# A nanobody interface on a Cupriavidus DUF2795 protein

The target is a DUF2795 domain-containing protein from Cupriavidus, possibly just one domain of it: MTTRTKQDHGTRSQAGEQGGKSGGGEDTGMPNPIELQRALKGVDYPASRDQLLDKAREAGADASITEALEGIPDREYEDPAQVSEAVAHKR

The starting binder is a nanobody (VHH): QVQLQESGGGLVQPGGSLRLSCIASGRTFSIYIMGWFRQVPGKERTFVSGILWRIGVLYYVNSVKGRFTISRDRAKNTVYLQMNSLKPEDTAVYYCAAVLPYDYDLYWGQGTQVTVSS

Predicted starting complex, target first:
Amino acid sequence: MTTRTKQDHGTRSQAGEQGGKSGGGEDTGMPNPIELQRALKGVDYPASRDQLLDKAREAGADASITEALEGIPDREYEDPAQVSEAVAHKR
Amino acid sequence: QVQLQESGGGLVQPGGSLRLSCIASGRTFSIYIMGWFRQVPGKERTFVSGILWRIGVLYYVNSVKGRFTISRDRAKNTVYLQMNSLKPEDTAVYYCAAVLPYDYDLYWGQGTQVTVSS
């Protein structure tokens, strides 16, 4: 929850939507920052949320990635790191 | 333009620990994400843990939370994965990965085998 900031052991389980997948040897479908950025390759920064979504859909990104992008603030993102941070925080 | 060299894999008993390292060389000033994936034969490579290089935000899949710890040494361009309480299902080839801004390709290390045998 929001009052838990800075007290976790450096883990950020609040990347929204996914609280963690069942562990059974298949850790797929979760938006990790590397797979997110692969779906966004070719984006011209700064980029709006809609431009990010358009690029992800063009790349055939998994629904978890597009859902994460739909949940980030509707603003301009100056670089790929800001996008990944926004997905992680959803704030 | 970035080369990644992994080390630290090996054979370990269930409950044991291993520490993986990945040293980046080349155009390392541009790296903005580093992380770890793993692959079991016959399955897709899956995300394990990652770090946003500049701002230090950490990511873990739920199955490794509390057992694995990612960390970085920015001065040495090195990312680490401390793996504790290892289970047979953690057996896989572990790959270090890096992302540079505006680059369409991911950079991968060669992979290092981790085998947890009962």

Residues are numbered sequentially along each chain, without an antibody numbering scheme. The site lies mainly on two helical stretches of the target, one carrying Pro33, Ile34 and Gln37, the other Pro80, Ala81, Ser84, Glu85 and Ala88. All three binding loops of the nanobody (CDR1, CDR2 and CDR3) touch the target, as do framework residues Phe37 and Phe47. Every structure and binding effect described here is a computed prediction, not a measurement.

## CDR2 and its neighbours

The first mutant, Leu52→Asn + Tyr104→Ile, is predicted to bind more weakly than the starting design. In that design, CDR2 Leu52 rests on target Ser84, and CDR3 Tyr104 lies against target Lys41 and Gly42. The mutant has no reliable pose, so its contacts cannot show whether the polar amide or the missing ring matters more.

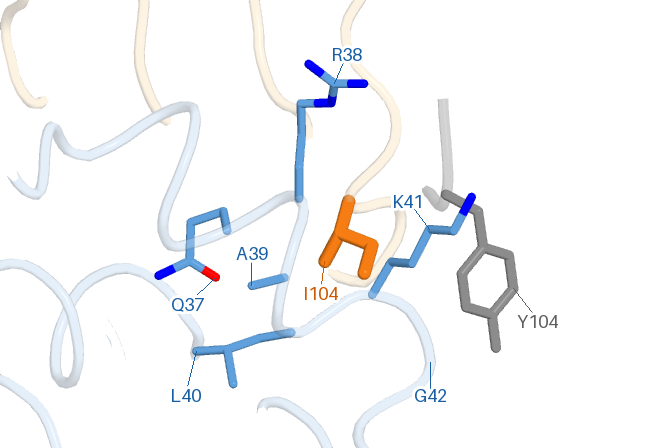
Tyr104→Ile laid onto the earlier pose near target Lys41 and Gly42, with the old side chain gray, the new one orange and target residues blue. In every panel, a dashed line is a polar contact in that particular model; the description keeps to bonds found in a majority of the models.

With Leu52→Arg + Tyr102→Arg, computed binding goes down. Binder Tyr102, in CDR3, has no stable target contact to lose, while Leu52 trades its nonpolar contact with target Ser84 for a long, charged side chain. The placement is again uncertain, and the starting design remains the running best.

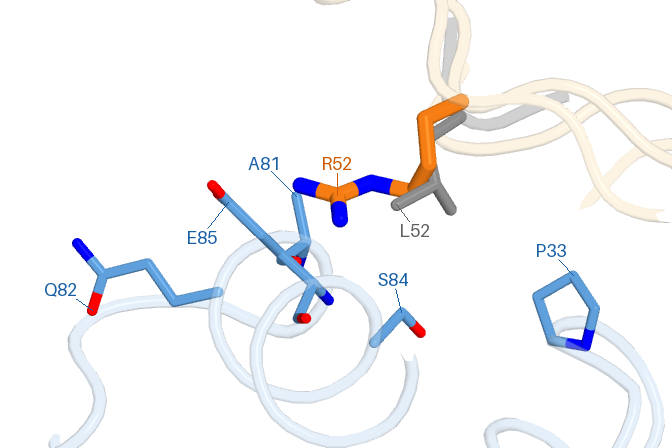
Leu52→Arg laid onto the earlier pose, among target Pro33, Ala81, Ser84 and Glu85.

Tyr32→Leu + Leu58→Pro comes out far ahead in the prediction and becomes the running best. In CDR1, leucine gives up the tyrosine's hydrogen bond to target Gln37 but still sits against target Gln37, Pro80 and Ala81. CDR2 position 58 makes no lasting contact either way. The binder shifts, bringing its Tyr102 onto target Pro80. A smaller side chain may seat better here, or proline may stiffen CDR2; the pair cannot be separated.

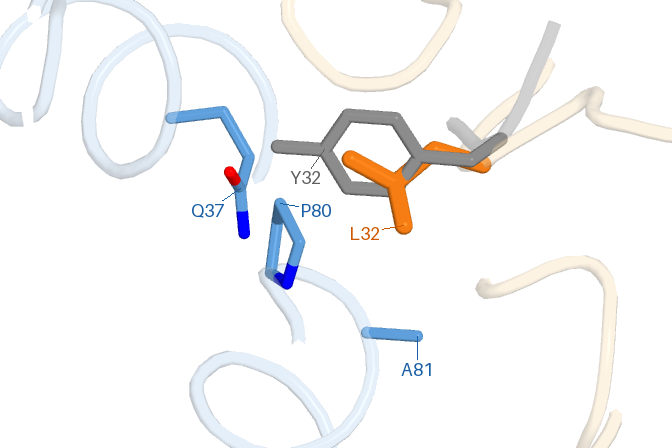
Tyr32→Leu beside target Gln37, Pro80 and Ala81.

The modelled interaction gets much weaker with Arg54→Ser + Ile55→Phe. In the running best, CDR2 Arg54 forms salt bridges with target Asp79 and Glu85, whereas serine holds on to nothing. Phe55 keeps the isoleucine's contact with target Glu85 and adds Ala81, but binder Leu52 slips off target Pro33. Losing the charge pairing is a plausible cause.

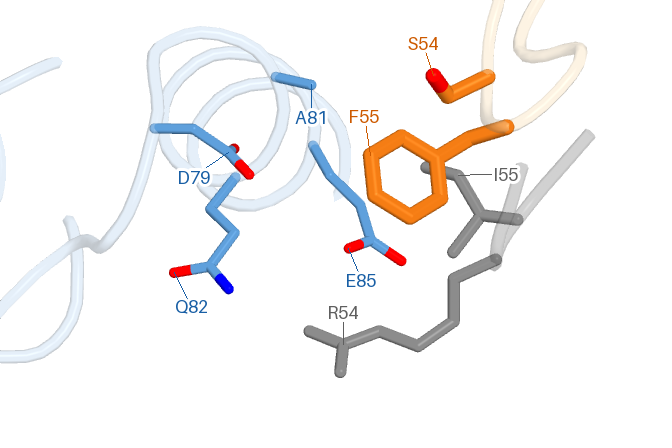
Arg54→Ser + Ile55→Phe near target Asp79, Ala81 and Glu85.

Tyr59→Met + Val99→Asn falls behind in the prediction. On the CDR2 side, methionine preserves the tyrosine's contacts with target Met30 and Pro33 and also reaches Ala88. In CDR3, Val99 packs against target Ile34, while asparagine only grazes Ile34 and Gln37. A polar amide is probably a poor partner for that hydrocarbon side chain.

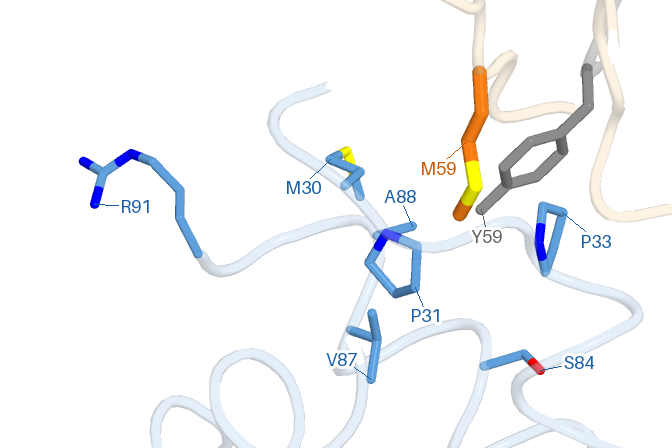
Tyr59→Met near target Met30, Pro33 and Ala88.

Arg54→Ser + Leu106→Val is predicted to be very harmful. Valine, at the end of CDR3, stays on target Ile34 and additionally touches Arg38, but the binder's salt bridges to target Asp79 and Glu85 disappear. Two different mutants containing Ser54 now show large predicted losses, which suggests that this acidic patch wants the arginine.

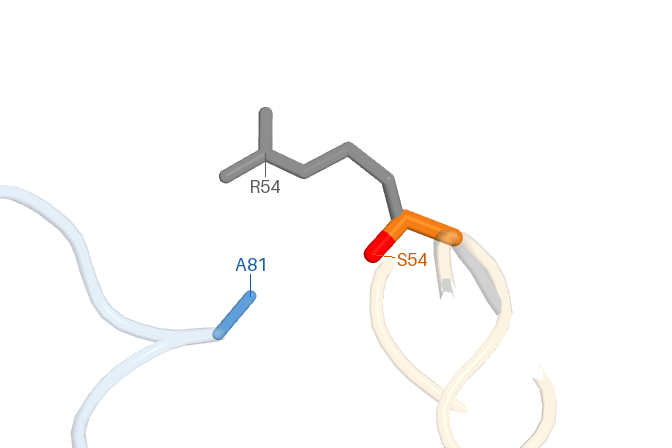
Arg54→Ser near target Ala81, with the old binder laid onto the new pose.

## Around target Pro33 and Ala88

Ile33→Phe + Val99→Leu is predicted to bind much more tightly, and both replacements enter the running best. CDR1 Phe33 covers target Pro33 and Ile34, as isoleucine did, while Leu99 extends from target Ile34 to Pro33 and Gln37. In the shifted pose, the backbone of binder Leu100 and Asp103 hydrogen-bonds to target Gln37, although binder Leu32 loses touch with it. The larger nonpolar side chains probably fill this patch more completely.

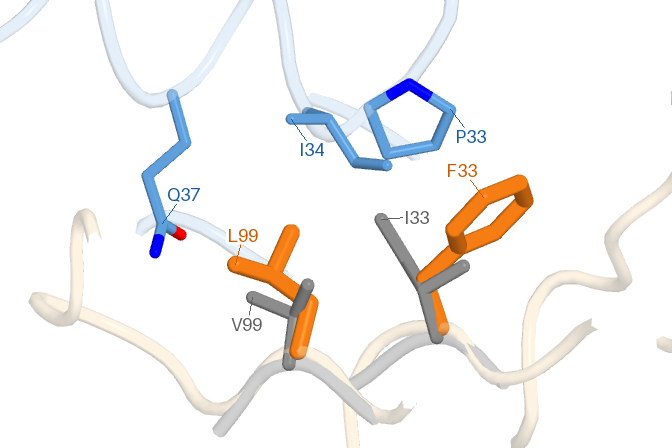
Ile33→Phe + Val99→Leu at target Pro33, Ile34 and Gln37, with the old binder laid onto the new pose.

Computed binding goes down sharply with Leu52→Gly + Val57→Ala, and no dependable pose emerges. In the running best, binder Leu52 spans target Pro33 and Ser84, and binder Val57 rests on target Ala88. Trimming both side chains presumably removes much of the nonpolar surface that CDR2 presents.

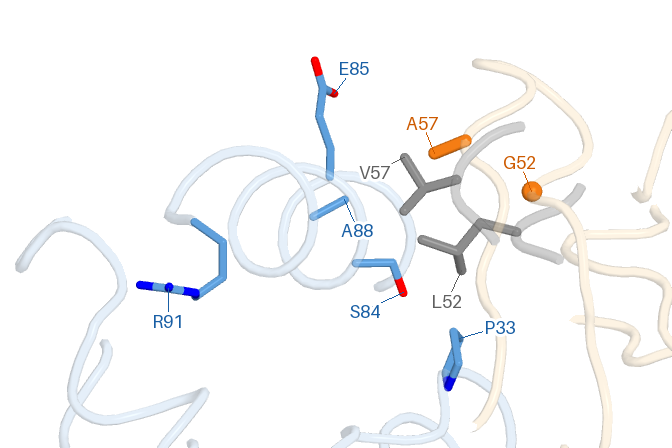
Leu52→Gly + Val57→Ala near target Pro33, Ser84 and Ala88.

## CDR3 beside target Gln37 and Pro80

Ile55→Arg + Tyr102→Leu comes out far behind in the prediction. Binder Ile55 touches target Glu85 and His89; arginine gives up His89 and forms a salt bridge with Glu85. Leu102 stays on target Pro80 and gains a backbone hydrogen bond to Gln37, but loses the ring's contact with target Tyr45. Binder Leu32 also leaves target Pro80. The new polar bonds apparently cannot make up for the lost packing.

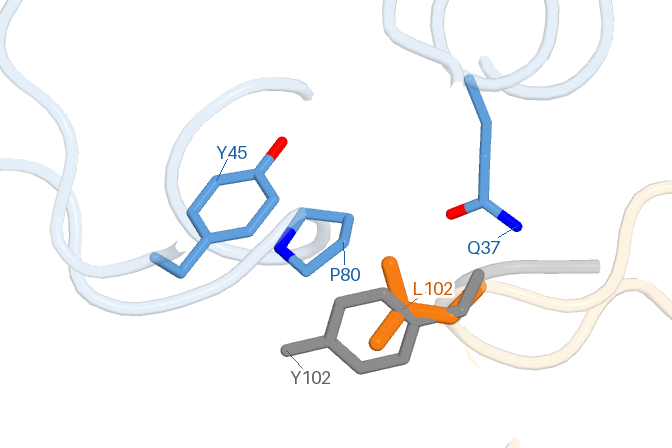
Tyr102→Leu near target Gln37, Tyr45 and Pro80, with the old binder laid onto the new pose.

Leu100→Gln + Asp103→Asn is predicted to bind more weakly. Both CDR3 positions hydrogen-bond to target Gln37 through their backbone, and those bonds survive the change of side chains. As the pose moves, binder Pro101 leaves target Pro80 and binder Tyr102 meets target Asp79. The contacts offer no clear explanation.

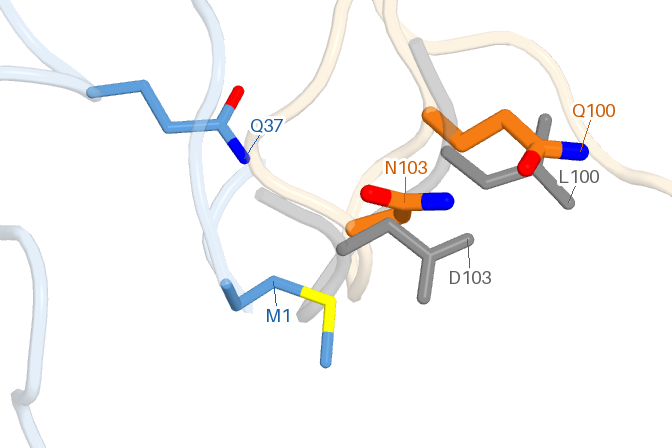
Leu100→Gln + Asp103→Asn near target Gln37 and Met1.

With Pro101→Val + Asp103→Glu, the modelled interaction gets stronger, and this mutant takes over as the running best. Valine keeps the proline's contact with target Pro80. Glu103 has no steady partner, and the backbone bonds from binder positions 100 and 103 to target Gln37 vanish. However, binder Leu32 regains target Gln37, while binder Arg54 forms a salt bridge with target Asp79 and Tyr102 packs against it. Removing proline may let the loop settle differently, though neither replacement is tested alone.

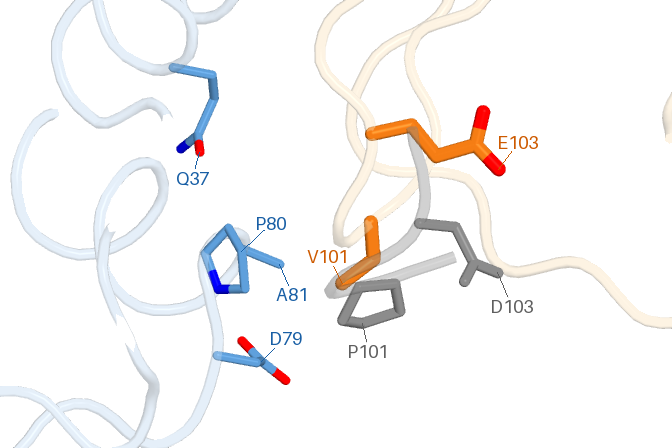
Pro101→Val + Asp103→Glu near target Gln37, Asp79 and Pro80.

## CDR1, Tyr59 and the base of CDR3

Leu32→Met + Leu106→Glu is predicted to bind much more weakly. Methionine touches target Gln37, Pro80 and Ala81 just as leucine does. Glu106 remains against target Ile34 and adds a salt bridge to Arg38, while binder Arg54 loses its bridge to target Asp79. A charge pressed against a hydrophobic side chain may cost more than the new ion pair returns.

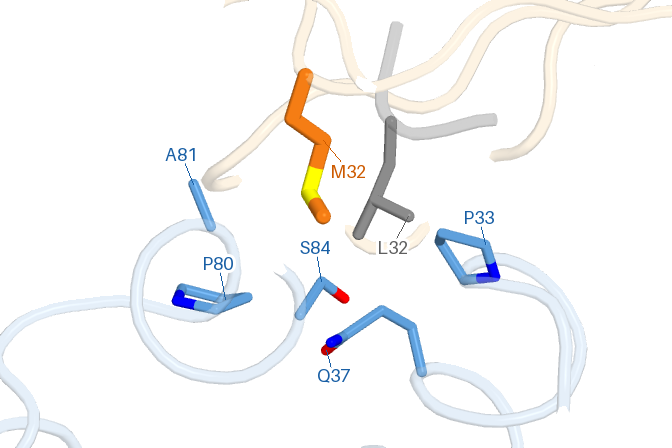
Leu32→Met among target Gln37, Pro80 and Ala81.

For Tyr59→Leu + Asp105→Ser, computed binding goes down. Binder Tyr59 by now lies along target Met30, Asn32 and Pro33, and leucine misses Asn32. CDR3 Asp105 pairs with target Arg12, whereas the short, neutral serine finds no partner. Either loss could contribute.

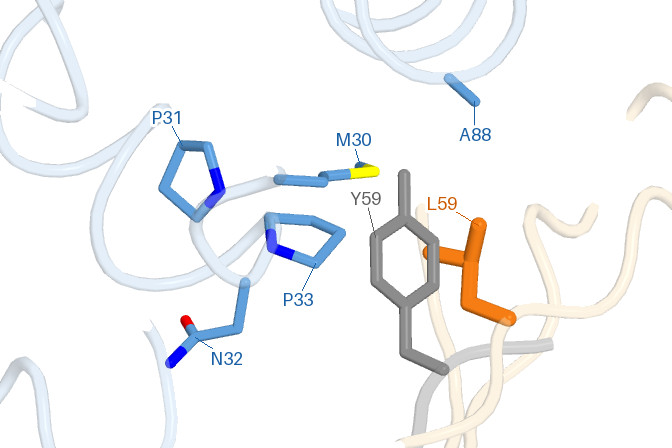
Tyr59→Leu beside target Met30, Asn32 and Pro33.

Leu32→Phe + Leu99→Phe is predicted to be strongly harmful. Phe32 retains only target Ala81, letting go of Gln37 and Pro80, while Phe99 keeps the leucine's contacts with target Ile34 and Gln37. Binder Tyr102 and Tyr104 gain hydrogen bonds to the target backbone without rescuing the result. As with the original tyrosine, a ring at binder position 32 may simply be too bulky.

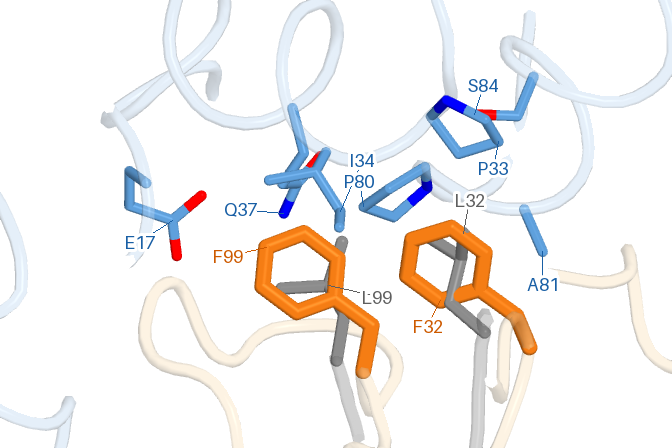
Leu32→Phe + Leu99→Phe near target Ile34, Gln37, Pro80 and Ala81.

The modelled interaction weakens with Phe33→Trp + Tyr59→Phe. Tryptophan reaches the same target residues as phenylalanine, Pro33 and Ile34. Phe59, lacking the hydroxyl, keeps target Pro33 but loses Met30 and Asn32. CDR3 gains backbone hydrogen bonds, yet binder Leu32 leaves target Gln37 and framework Phe37 leaves target Ile34. The bigger indole may be pushing its neighbours away.

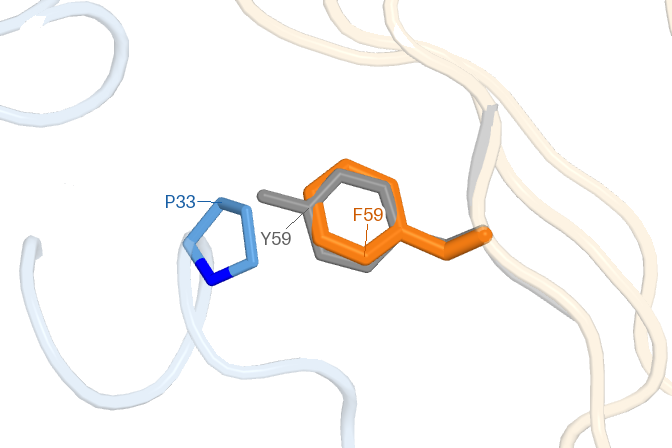
Tyr59→Phe beside target Pro33, with the old binder laid onto the new pose.

Asp105→Glu + Leu106→Phe lands far behind in the prediction. Glutamate preserves the negative charge but not the salt bridge to target Arg12, so reach and geometry seem to matter too. Phe106 contacts target Ile34, as leucine does, and the contacts alone do not reveal why the drop is so large.

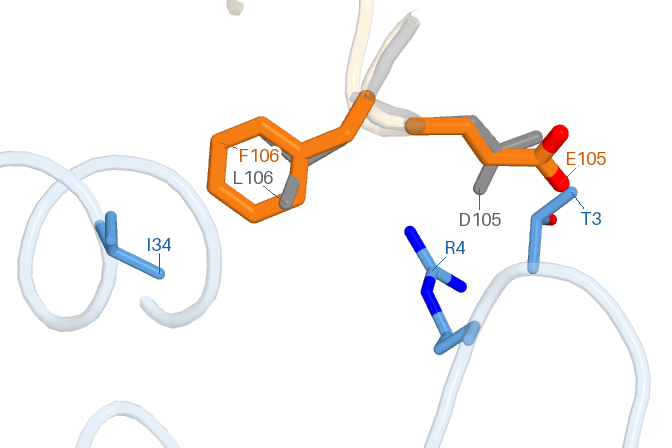
Asp105→Glu + Leu106→Phe near target Thr3, Arg4 and Ile34, with the old binder laid onto the new pose.

## The CDR2 face along target Pro33 and Ser84

With Leu52→Asn + Ile55→Gln, computed binding goes down steeply. Binder Leu52 sits firmly on target Pro33 and Ser84, whereas asparagine merely brushes Ala81 and Ser84. Gln55 moves from target Glu85 to Ala81, and binder Arg54 stops packing against Glu85. Polar amides appear to be poor substitutes for branched hydrocarbons on this face.

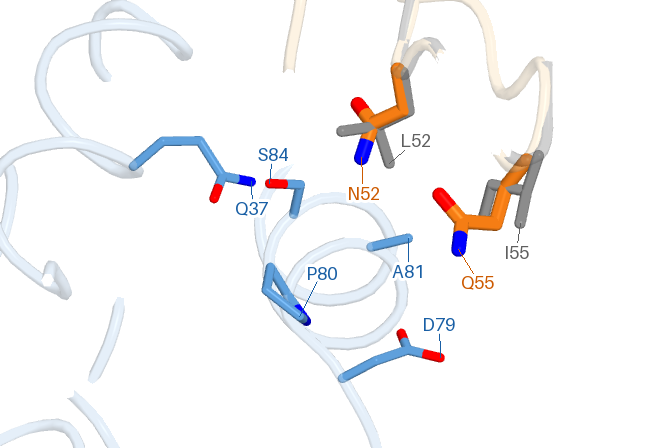
Leu52→Asn + Ile55→Gln near target Ala81 and Ser84, with the old binder laid onto the new pose.

Phe33→Leu + Tyr59→Leu is predicted to bind far more weakly, and the nanobody adopts a different pose. Leu33 keeps target Pro33 but loses Ile34, and Leu59 again misses target Asn32. The two rings probably help fix the binder's orientation around target Pro33.

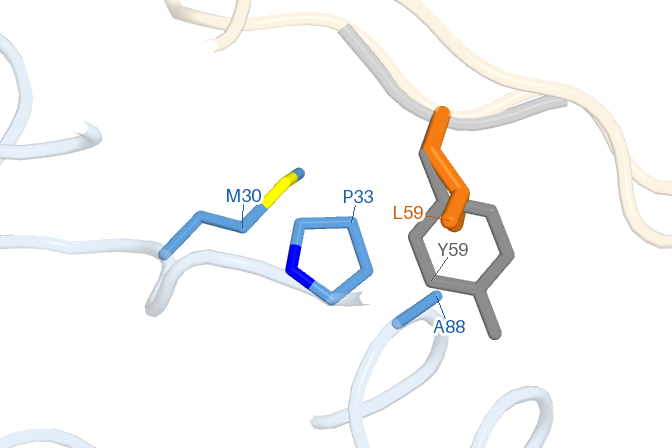
Tyr59→Leu near target Met30, Pro33 and Ala88, with the old binder laid onto the new pose.

Leu52→Arg + Leu106→Ile makes the modelled interaction much weaker and leaves the pose unresolved. The original leucines touch target Pro33 and Ser84 from position 52, and target Ile34 from position 106. Arginine in a nonpolar seat is the more obvious suspect, but even the conservative isoleucine cannot be cleared.

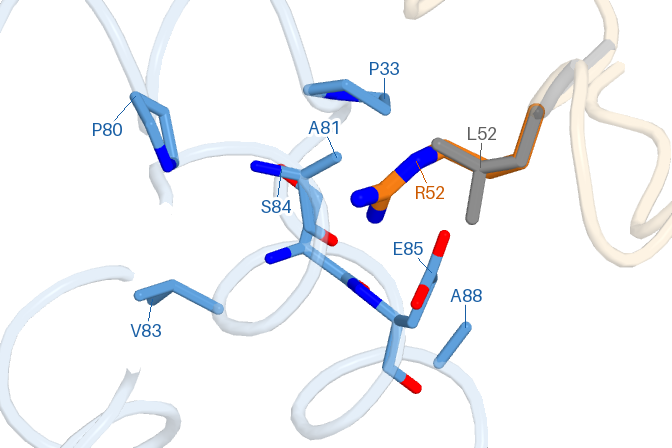
Leu52→Arg laid onto the earlier pose, among target Pro33, Ser84 and Glu85.

## The whole interface

The best design overall carries Tyr32→Leu + Ile33→Phe + Leu58→Pro + Val99→Leu + Pro101→Val + Asp103→Glu. It is predicted to bind much more tightly than the start, with a confidently modelled interface.

Its sequence is: QVQLQESGGGLVQPGGSLRLSCIASGRTFSILFMGWFRQVPGKERTFVSGILWRIGVPYYVNSVKGRFTISRDRAKNTVYLQMNSLKPEDTAVYYCAALLVYEYDLYWGQGTQVTVSS

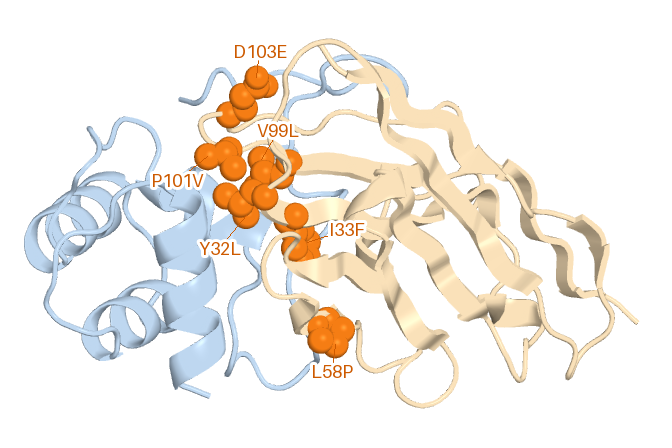
The final complex, with the target pale blue, the binder pale orange and side chains that differ from the start as orange spheres.

The predictions favor a well-fitted nonpolar cover over target Pro33 and Ile34, supplied by binder Phe33, Leu99 and Leu106 with framework Phe37. Leucine suits binder position 32, against target Gln37, Pro80 and Ala81, and position 52, between target Pro33 and Ser84. Binder Ile55 and Val57 extend the packing to target Glu85 and Ala88, and Val101 rests on target Pro80. Tyrosines are favored at the edges: binder Tyr59 on target Met30, Asn32 and Pro33, Tyr102 on target Tyr45, Asp79 and Pro80, and Tyr104 on target Gln37 and Lys41.

The favored charge pairs are binder Arg54 with target Asp79 and Glu85, and binder Asp105 with target Arg12. Because every replacement comes in a pair, these single-position preferences remain inferences.

The predictions disfavor mutants that shrink binder Leu52 or make it polar, remove Arg54, put a ring at position 32, or put polar side chains against target Ile34. They also give little reason to trade packing for extra salt bridges or hydrogen bonds, since several mutants gain such bonds and still come out behind.